Client: The target is a bacterial DUF2283 domain-containing protein, possibly one domain of a longer chain. The binder is an antibody Fv.

Target sequence: MQITYDREVDALYIRFLKATVTTREVAEGIAVDYAADGRVAGIEILDANKRLKDLEVLRHVVFEETGPDTSTPT

Starting Fv, heavy-chain and light-chain variable domains: VH: EVQLEESGGGLVTPGGSLRLSCAASGYSISSYEHSWVRQTPEKRLEWVAFIDEDGDFISYPDTVKGRFTISRDDAKNTLYLQMSSLQSEDTAMYYCTREVQRRFAYWGRGTTLTVSS VL: QAVVTQESALTTSPGETVTLTCRSSTGAVVDSNKANWVQEKPDHLFTGLIGAMGKRMAGVPVRFSGSLIGGKAALTITGAQTEDEAIYFCALLYGTHWVFGGGTKLTVL

The predicted pose of the binder on its target:
């Protein structure tokens, strides 16, 4: 996963997959890139300073798995 | 200041080869996507090559596929377009342009290729 | 092969609002087409004005705006100025391939 912020255009991009994509604006200033099989390849947030309160949050990413563990063998 | 400077254009005969260079300054080419775009004598713009910021994703239109190769040298901050099997319809002014998430902004001043017998 | 069509020429006056359009032969222009507007001024000076999703590029005057209207990409100049006299190209993305329109010569009298 790659997160990029472009200061010149004030756009945040989250890339999950490099692929040829189709794009859809899903909300004002938020677009989703889809791969050919329908998986999400990336998310773009335009006017990121306006839409996000604090871009410093991107420097402190926490990944945490929550909920029941469904991989338990029986 | 972001600048792109193309060079290496010239006169070649049909079937010939030539390499164009695009020297970038004011930024690192490894942070951006780039394209080569040409303007024909008829004043039409034609996209001819794309390379992503990692150099891993490259694409060409069918009209130049197999004849043109885009590449880059991160240490020299320079992009290249290797052209072979040149034809008269390849005559154009060639521009290097920087993209950010499929947005053009900065273009070079171009270098001219003439393919003539 | 997709064909991108623009008006060949438009004339406006200083202070007027003018809209340039960009049509796709494959159907309505949508977000996936990543519509871009590029300005060419004399001596082959190219500058990107409006990028994908209607984003105005850095340093471009606010009088330039991009949108999708009526199945076309549109470049609107609100309060045209004499320095806006130029050729305007639109570019649409089809998969991984850019296709440029033929360009619109805008005259400001």
């Amino acid at each position: 996963m790659q997160i990029t912020y472009d200061r010149e255009v004030d756009a945040l991009y989250i890339r999950f997959l490099k692929a040829t994509v189709t794009t859809r604006e899903v909300a004002e200033g938020i677009a989703v890139d889809y791969a050919a099989d329908g998986r999400v390849a990336g998310i773009e947030i335009l006017d990121a300073n306006k839409r996000l309160k604090d871009l410093e949050v991107l420097r402190h990413v926490v990944f945490e798995e929550t909920g029941p563990d469904t991989s338990t063998p029986t | 200041e972001v600048q792109l400077e193309e060079s290496g254009g010239g006169l070649v005969t049909p079937g010939g080869s030539l390499r164009l260079s695009c020297a970038a300054s004011g930024y690192s080419i490894s942070s951006y996507e780039h394209s080569w775009v040409r303007q024909t004598p008829e004043k039409r713009l034609e996209w001819v090559a794309f390379i992503d910021e990692d150099g891993d994703f490259i694409s060409y239109p069918d009209t130049v596929k197999g004849r043109f190769t885009i590449s880059r040298d991160d240490a020299k901050n320079t992009l290249y377009l290797q052209m072979s099997s040149l034809q008269s319809e390849d005559t154009a002014m060639y521009y290097c342009t920087r993209e950010v998430q499929r947005r053009f902004a900065y273009w070079g001043r171009g270098t001219t290729l003439t393919v003539s017998s | 092969q997709a064909v991108v069509t623009q008006e060949s020429a438009l004339t406006t006056s200083p202070g007027e609002t003018v809209t340039l359009t960009c049509r796709s032969s494959t159907g309505a222009v949508v977000d996936s087409n990543k519509a871009n507007w590029v300005q060419e001024k004399p001596d082959h000076l190219f500058t990107g004005l409006i990028g994908a999703m209607g984003k105005r590029m850095a340093g471009v005057p606010v009088r330039f705006s991009g949108s999708l209207i009526g199945g076309k990409a549109a470049l609107t100049i609100t309060g045209a100025q004499t320095e806006d006299e130029a050729i305007y190209f639109c570019a649409l993305l089809y998969g991984t391939h850019w296709v440029f329109g033929g360009g619109t010569k805008l005259t400001v009298l």

Where does the Fv sit?

Consultant: On a face built from target strands and the loops beside them. Heavy-chain CDR-H2 points Asp52, Asp54 and Asp56 at target Lys18, and Glu53 at Arg15. In CDR-H3, Arg98 pairs with target Glu8 and Arg103 with Glu44. The light chain covers target Thr22 to Glu25 with CDR-L1, while CDR-L2 reaches Glu8, Val9, Glu25 and Asp47. Numbering runs sequentially along each chain. Nothing here is measured: models compute the structures and predict every effect on binding.

Client: The first candidate carries heavy-chain D56Y + V100N and light-chain M53K. Asp56 forms a salt bridge with target Lys18, Val100 packs against Asp6, and Met53 packs against Glu25. Gain, loss or no change from these replacements?

Consultant: Loss, and a large one by prediction, so the starting design remains the current lead. The model finds no dependable pose, so the new contacts can't be read. D56Y does remove a negative charge facing Lys18, which may contribute, but the three replacements can't be separated.

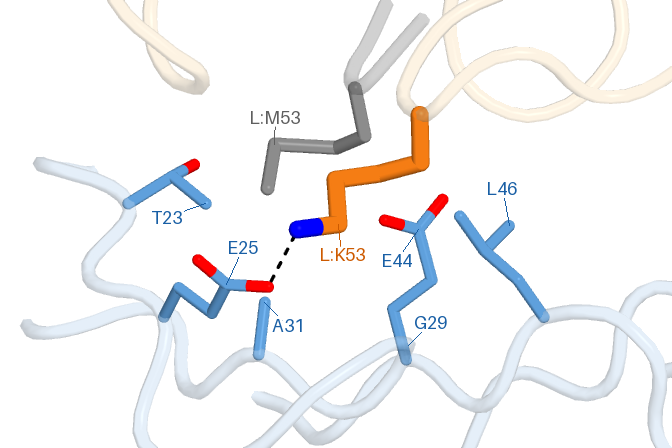
Light-chain M53K, drawn with target Thr23, Glu25, Gly29, Ala31, Glu44 and Leu46; old side chain gray, new one orange, target residues blue. The close-ups each come from a single predicted structure, whose polar contacts are dashed; some don't hold up in repeat predictions, and the text doesn't count them.

Client: Next, heavy-chain F57M in CDR-H2 + light-chain S32T in CDR-L1. Phe57 makes only slight contact with target Thr20. Ser32 packs on Thr22 and hydrogen-bonds to the backbone of Thr23. Tell me whether this variant gains or loses affinity for the target.

Consultant: It gains affinity, according to the model, and both replacements enter the current lead. Met57 now grazes Lys18, while Thr32 keeps both of serine's contacts. Those small shifts don't explain the gain.

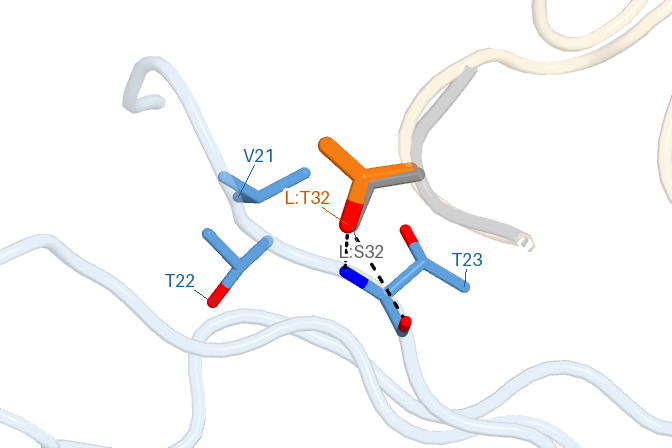
Light-chain S32T beside target Val21, Thr22 and Thr23.

Client: Then heavy-chain D54N + light-chain D31G + light-chain G95F. Asp54 has a salt bridge with target Lys18. Asp31 packs on Thr23 and hydrogen-bonds to the backbone of Glu25, though its charge sits close to that glutamate's. Gly95, in CDR-L3, just meets Thr20. Label the variant as gain, loss, or neutral with respect to binding.

Consultant: Loss, predicted to be large; the lead is unchanged. Again no reliable pose emerges. Glycine has no side chain to replace Asp31's hydrogen bond, a possible factor, but the trio hides each one's share.

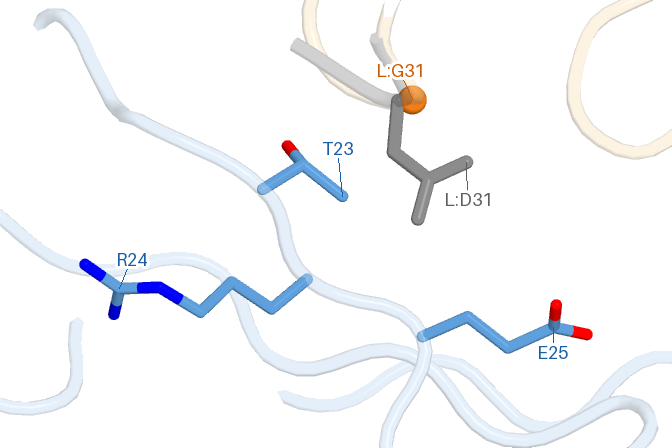
Light-chain D31G, laid onto the earlier design's pose, with target Thr23, Arg24 and Glu25.

Client: Now heavy-chain Q101M + R103M in CDR-H3, with light-chain A58V in CDR-L2. Gln101 packs on target Tyr13, Arg103 has a salt bridge with Glu44, and Ala58 packs on Glu8. Does this combination make the binder–target association less stable?

Consultant: No, the association is predicted to become more stable, and all three replacements join the lead. Met101 spreads over target Ala11, Tyr13 and Glu44, Met103 packs on Leu46, and Val58 stays on Glu8. The added nonpolar contact probably outweighs the lost Arg103 salt bridge, though no single replacement can claim the gain.

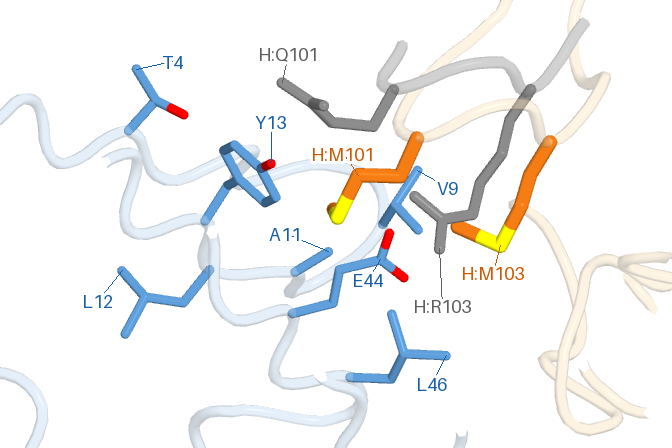
Heavy-chain Q101M and R103M near target Thr4, Val9, Ala11, Leu12, Tyr13, Glu44 and Leu46.

Client: Staying in CDR-H3, heavy-chain M101F + Y106E, plus light-chain T96M in CDR-L3. Met101 covers target Ala11, Tyr13 and Glu44; Tyr106 packs on and hydrogen-bonds to Glu8; Thr96 packs on Thr20. Gain, loss or no change?

Consultant: Loss, on the model's ranking, and the lead stands. Phe101 still finds Thr4, Asp6, Ala11 and Tyr13, but Met96 has only a faint contact with Thr20. Glu106 places a negative charge near target Glu8, and that repulsion is a likely part of the problem.

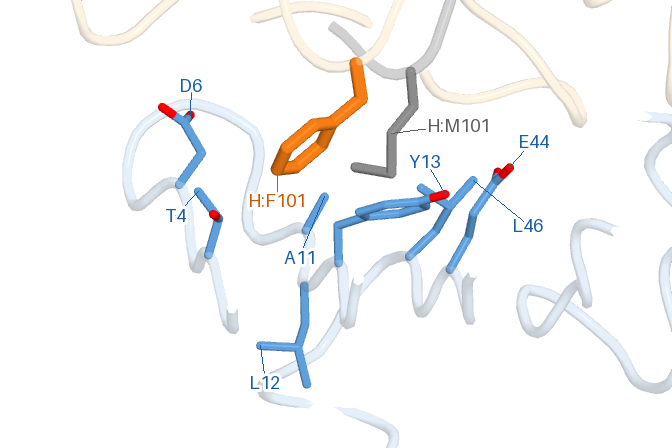
Heavy-chain M101F with target Thr4, Asp6, Ala11, Leu12, Tyr13, Glu44 and Leu46.

Client: Three heavy-chain replacements next: Y32W + D56E + R98K. Tyr32, in CDR-H1, packs on and hydrogen-bonds to target Asp6. In the lead's pose Asp56 only brushes Lys18, and Arg98 has a salt bridge with Glu8. Tell me whether the variant gains or loses affinity.

Consultant: It loses affinity in the prediction, so nothing carries forward. Trp32 packs on Tyr5 and Asp6 without the hydrogen bond, Glu56 forms a salt bridge with Lys18, and Lys98 pairs with Asp6 instead of Glu8. With opposite charges still paired, the contacts give no clear reason for the loss.

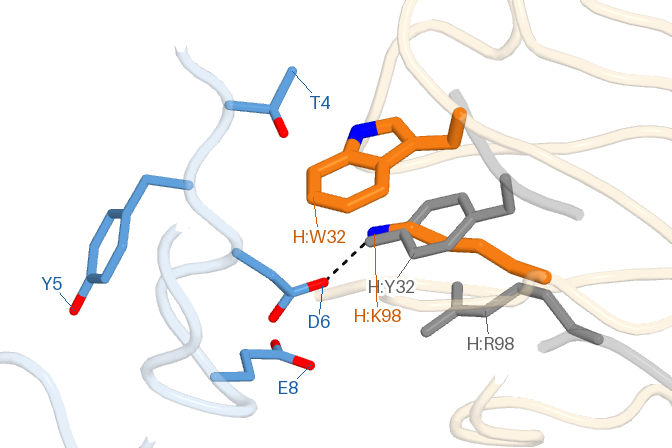
Heavy-chain Y32W and R98K around target Thr4, Tyr5, Asp6 and Glu8.

Client: Consider heavy-chain M101G with light-chain T32E + K34Y. Met101 has the nonpolar contacts already described. Thr32 packs on target Thr22 and Arg24; Lys34 packs on Thr23 and forms a salt bridge with Glu44. Label this one as gain, loss, or neutral.

Consultant: Loss, with a large predicted drop; the lead keeps its residues. No trustworthy pose is available. M101G strips away a nonpolar side chain and K34Y a positive charge facing Glu44, and either could plausibly hurt.

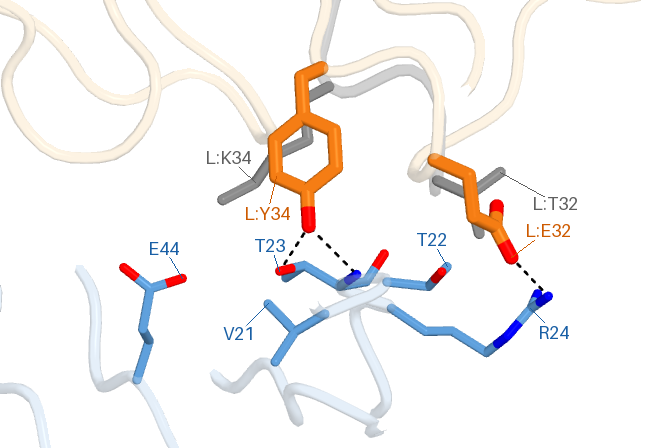
Light-chain K34Y and T32E with target Val21, Thr22, Thr23, Arg24 and Glu44.

Client: What about light-chain T32S + H97T? Thr32 has the same contacts as before, and His97 has no lasting contact with the target. Does the pair make the association less stable?

Consultant: Yes, the association is predicted to become less stable, and the lead holds. Ser32 hydrogen-bonds to the backbone of Thr23 but no longer packs on Thr22 or Arg24, which fits serine's missing methyl group. Thr97 still touches nothing steadily. Neither replacement can be blamed alone.

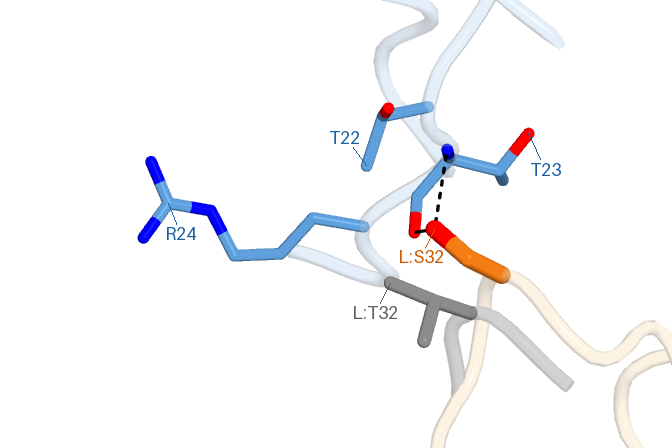
Light-chain T32S beside target Thr22, Thr23 and Arg24.

Client: Light-chain T32S again, now with A52I in CDR-L2. Thr32 packs on target Thr22 and Arg24, and Ala52 has marginal contact with Leu46. Gain, loss or no change?

Consultant: No change to speak of, by prediction, and neither replacement is carried forward. Ser32 keeps a hydrogen bond to the backbone of Thr23, while Ile52 packs on Leu46. New nonpolar contact at 52 may offset the packing lost at 32.

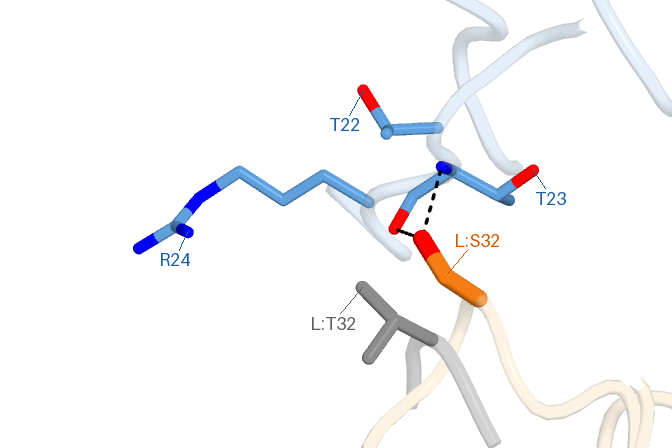
Light-chain T32S, from the pairing with A52I, near target Thr22, Thr23 and Arg24.

Client: Three light-chain replacements: M53L + K55R + T96L. Met53 packs across target Glu25, Gly29, Ile30, Ala31 and Leu46. Lys55 packs on Val9 and Leu46, hydrogen-bonds to the backbone of Val9, and has a salt bridge with Asp47. Thr96 packs on Thr20. Does the variant gain or lose affinity?

Consultant: It loses affinity, and the predicted loss is large; the lead is untouched. Leu53 keeps only Glu25 and Leu46. Arg55 preserves the Asp47 salt bridge but drops Val9, and Leu96 barely meets Thr20. Since the charge at 55 survives, reduced contact looks the likelier cause.

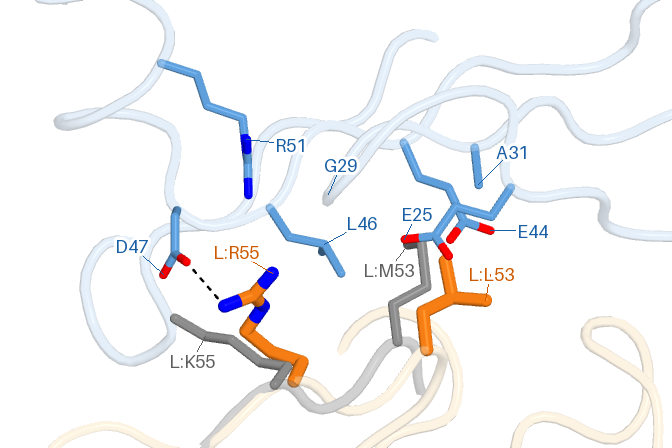
Light-chain M53L and K55R with target Glu25, Gly29, Ala31, Glu44, Leu46, Asp47 and Arg51.

Client: Heavy-chain A105T with light-chain V30T + A52I. Ala105 and Val30 have no steady target contact; Ala52 sits lightly against Leu46. Label the variant as gain, loss, or neutral.

Consultant: Gain, as modelled, and all three replacements enter the current lead. Ile52 packs on target Leu46, Thr105 lightly meets Val9, and Thr30 still touches nothing steadily. Elsewhere Met101 adds Leu12. Ile52's match with a nonpolar neighbor may help, but the gain belongs to the group.

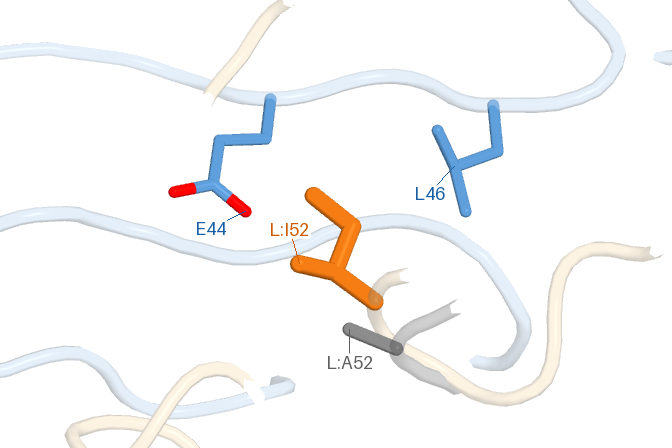
Light-chain A52I facing target Glu44 and Leu46.

Client: From this new lead, heavy-chain D54I + Y106F with light-chain T32V. Asp54 has its salt bridge with target Lys18, and Tyr106 packs on and hydrogen-bonds to Glu8. Thr32 packs on Thr22 and hydrogen-bonds to the backbone of Thr23. Does this make the association less stable?

Consultant: Yes, much less stable in the prediction, so the lead remains. Ile54 scarcely meets Lys18, Phe106 has little left on Glu8, and Val32 packs on Thr22 and Arg24 without the hydrogen bond. Each replacement removes a charged or polar group that was in use, a probable cause in sum.

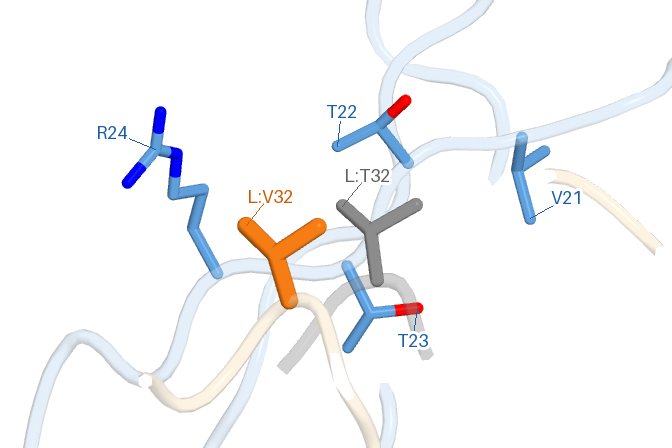
Light-chain T32V among target Val21, Thr22, Thr23 and Arg24.

Client: A milder pair: heavy-chain D54N + light-chain T32S. The old residues have the contacts just given. Gain, loss or no change?

Consultant: No change, or close to it, in predicted binding; the lead keeps Asp54 and Thr32. Asn54 only skims target Lys18, and Ser32 retains the hydrogen bond to the backbone of Thr23 but not the packing on Thr22. Heavy-chain Asp52 and Asp56 still pair with Lys18, which may cushion the lost charge.

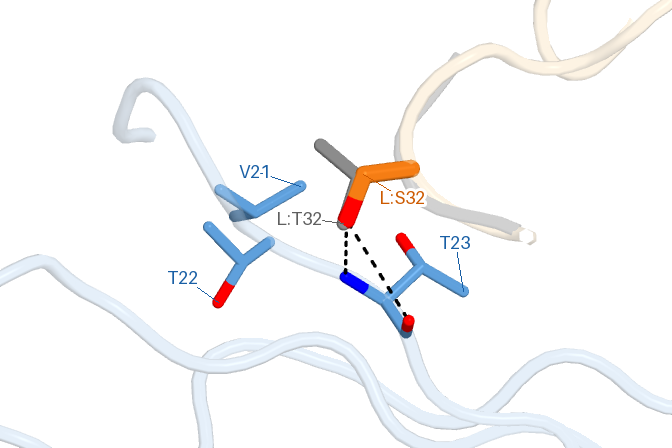
Light-chain T32S, from the pairing with D54N, by target Val21, Thr22 and Thr23.

Client: Light-chain K34G + M53S. Lys34 packs on and hydrogen-bonds to target Thr23 and has salt bridges with Asp33 and Glu44. Met53 packs across Glu25, Gly29, Ile30, Ala31 and Leu46. Tell me whether affinity rises or falls.

Consultant: It falls, by a large predicted margin, and the lead stays put. Gly34 has no steady contact, and Ser53 leaves only weak ones. The pair likely suffers from losing both a positive charge near two acids and a long nonpolar side chain.

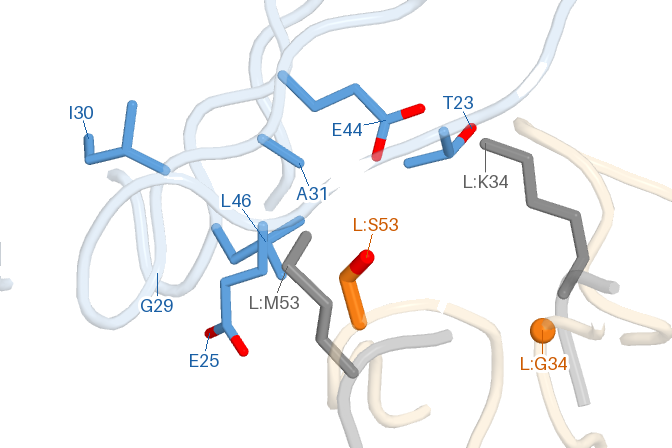
Light-chain M53S and K34G with target Thr23, Glu25, Gly29, Ile30, Ala31, Glu44 and Leu46.

Client: Heavy-chain M101Q + light-chain I52A, both returning to starting residues. Met101 packs on target Ala11, Leu12, Tyr13 and Glu44; Ile52 packs on Leu46. Gain, loss, or neutral?

Consultant: Loss, the model predicts, and the lead retains Met101 and Ile52. Gln101 keeps only Tyr13, and Ala52 has a light touch on Leu46. Less nonpolar contact is the probable reason, with the two shares unresolved.

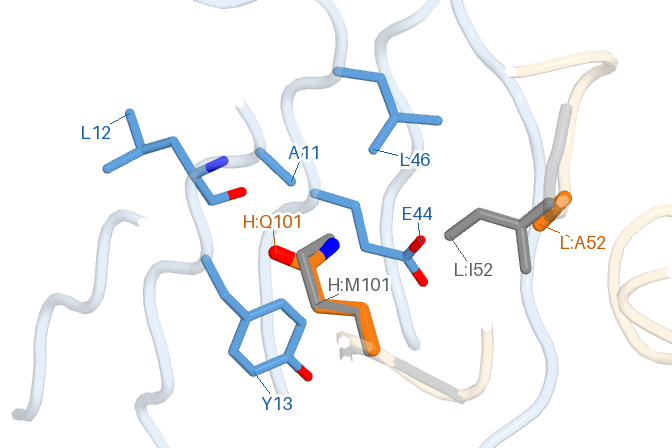
Heavy-chain M101Q and light-chain I52A near target Ala11, Leu12, Tyr13, Glu44 and Leu46.

Client: Then heavy-chain M101R with light-chain I52A + T96N. Met101 and Ile52 have the contacts just described, and Thr96 slightly touches target Thr20. Does the association become less stable?

Consultant: Yes, less stable by prediction, and the lead is kept. Arg101 forms salt bridges with target Asp33 and Glu44 and packs on Tyr13, while Asn96 hydrogen-bonds to Thr20. Ala52 again has little hold on Leu46. The new polar contacts apparently don't repay the nonpolar ones given up.

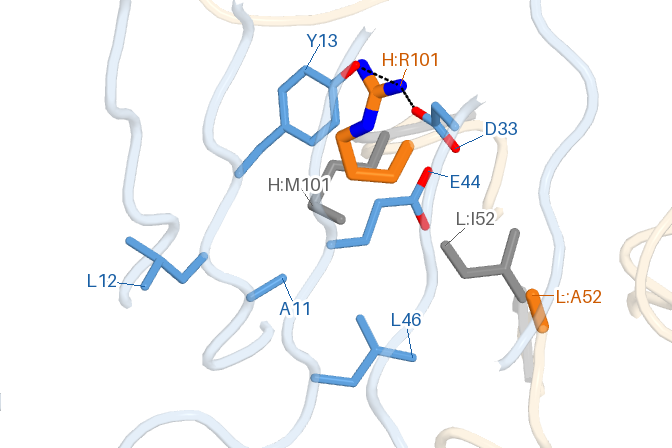
Heavy-chain M101R and light-chain I52A with target Ala11, Leu12, Tyr13, Asp33, Glu44 and Leu46.

Client: Heavy-chain M101F + Y106K. Met101 packs as before, and Tyr106 still packs on and hydrogen-bonds to target Glu8. Gain, loss or no change?

Consultant: Loss, again a prediction, with no change to the lead. Phe101 packs on Thr4, Ala11, Leu12 and Tyr13 but leaves Glu44. Lys106 has a charge opposite to Glu8's, yet makes no steady contact, so the loss of tyrosine's interactions may matter.

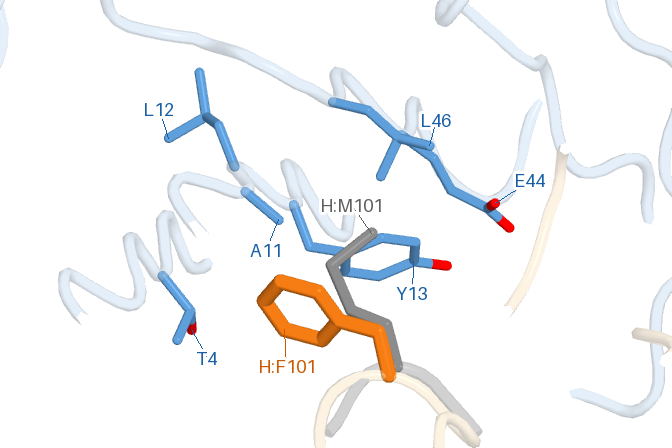
Heavy-chain M101F beside target Thr4, Ala11, Leu12, Tyr13, Glu44 and Leu46.

Client: Last, heavy-chain D52N with light-chain K34E + M53L. Asp52 has a salt bridge with target Lys18; Lys34 and Met53 have the contacts listed for K34G + M53S. Does this variant gain or lose affinity?

Consultant: It loses affinity, with a large predicted effect. Asn52 barely reaches Lys18, and Leu53 drops Ile30 and Ala31. Glu34 stays on Thr23 but loses both salt bridges; a negative charge near Asp33 and Glu44 is a likely liability.

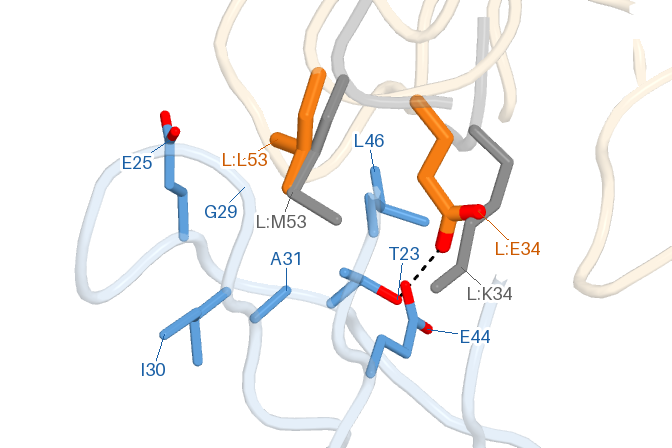
Light-chain M53L and K34E around target Thr23, Glu25, Gly29, Ile30, Ala31, Glu44 and Leu46.

Client: So which design finishes as the overall best?

Consultant: The lead formed with A105T, V30T and A52I. It combines heavy-chain F57M + Q101M + R103M + A105T with light-chain V30T + S32T + A52I + A58V, and its predicted binding is far better than the starting design's.

Final Fv, heavy-chain and light-chain variable domains: VH: EVQLEESGGGLVTPGGSLRLSCAASGYSISSYEHSWVRQTPEKRLEWVAFIDEDGDMISYPDTVKGRFTISRDDAKNTLYLQMSSLQSEDTAMYYCTREVMRMFTYWGRGTTLTVSS VL: QAVVTQESALTTSPGETVTLTCRSSTGAVTDTNKANWVQEKPDHLFTGLIGIMGKRMVGVPVRFSGSLIGGKAALTITGAQTEDEAIYFCALLYGTHWVFGGGTKLTVL

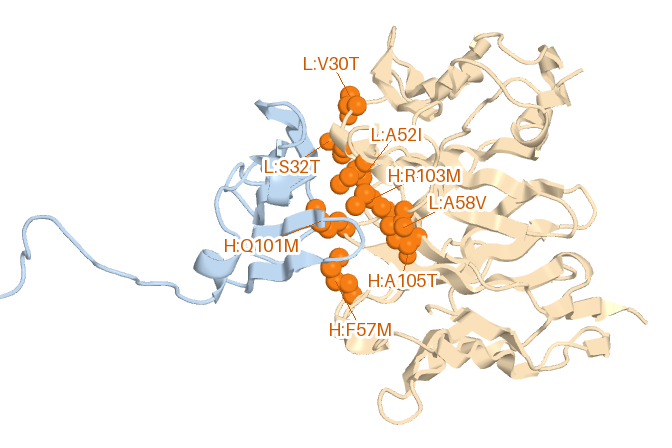
The whole final complex, target pale blue and binder pale orange, with side chains that differ from the start as orange spheres.

Client: What does this target want from a binder?

Consultant: The predictions favor matching its charges around a nonpolar center. Target Lys18 calls for acids at heavy-chain 52, 54 and 56, though D54N is tolerated alongside T32S. Glu53 meets Arg15 but is never varied. Near target Glu8, the lead keeps Arg98 and Tyr106; glutamate, phenylalanine and lysine at 106 all appear in losing combinations.

At heavy-chain 101, methionine is favored over glutamine, arginine, phenylalanine and glycine, always with other replacements present. Light-chain Met53 looks similarly demanding: lysine, leucine and serine there all accompany large losses. Isoleucine at light-chain 52 suits Leu46, but its separate effect is unproven.

Light-chain Lys34 faces Asp33 and Glu44, so keep a positive charge; tyrosine, glycine and glutamate all sit in badly losing groups. Lys55 serves Asp47 and Val9 together, and arginine keeps only the first. At light-chain 32, a small hydroxyl side chain fits: serine is neutral in two pairings and worse in one, while valine and glutamate appear only in large losses.

Avoid, then, stripping charge from these pairs, placing acids near target acids, or trimming the nonpolar side chains at 101 and 53. Because every candidate combines replacements, these remain predicted tendencies, not isolated effects.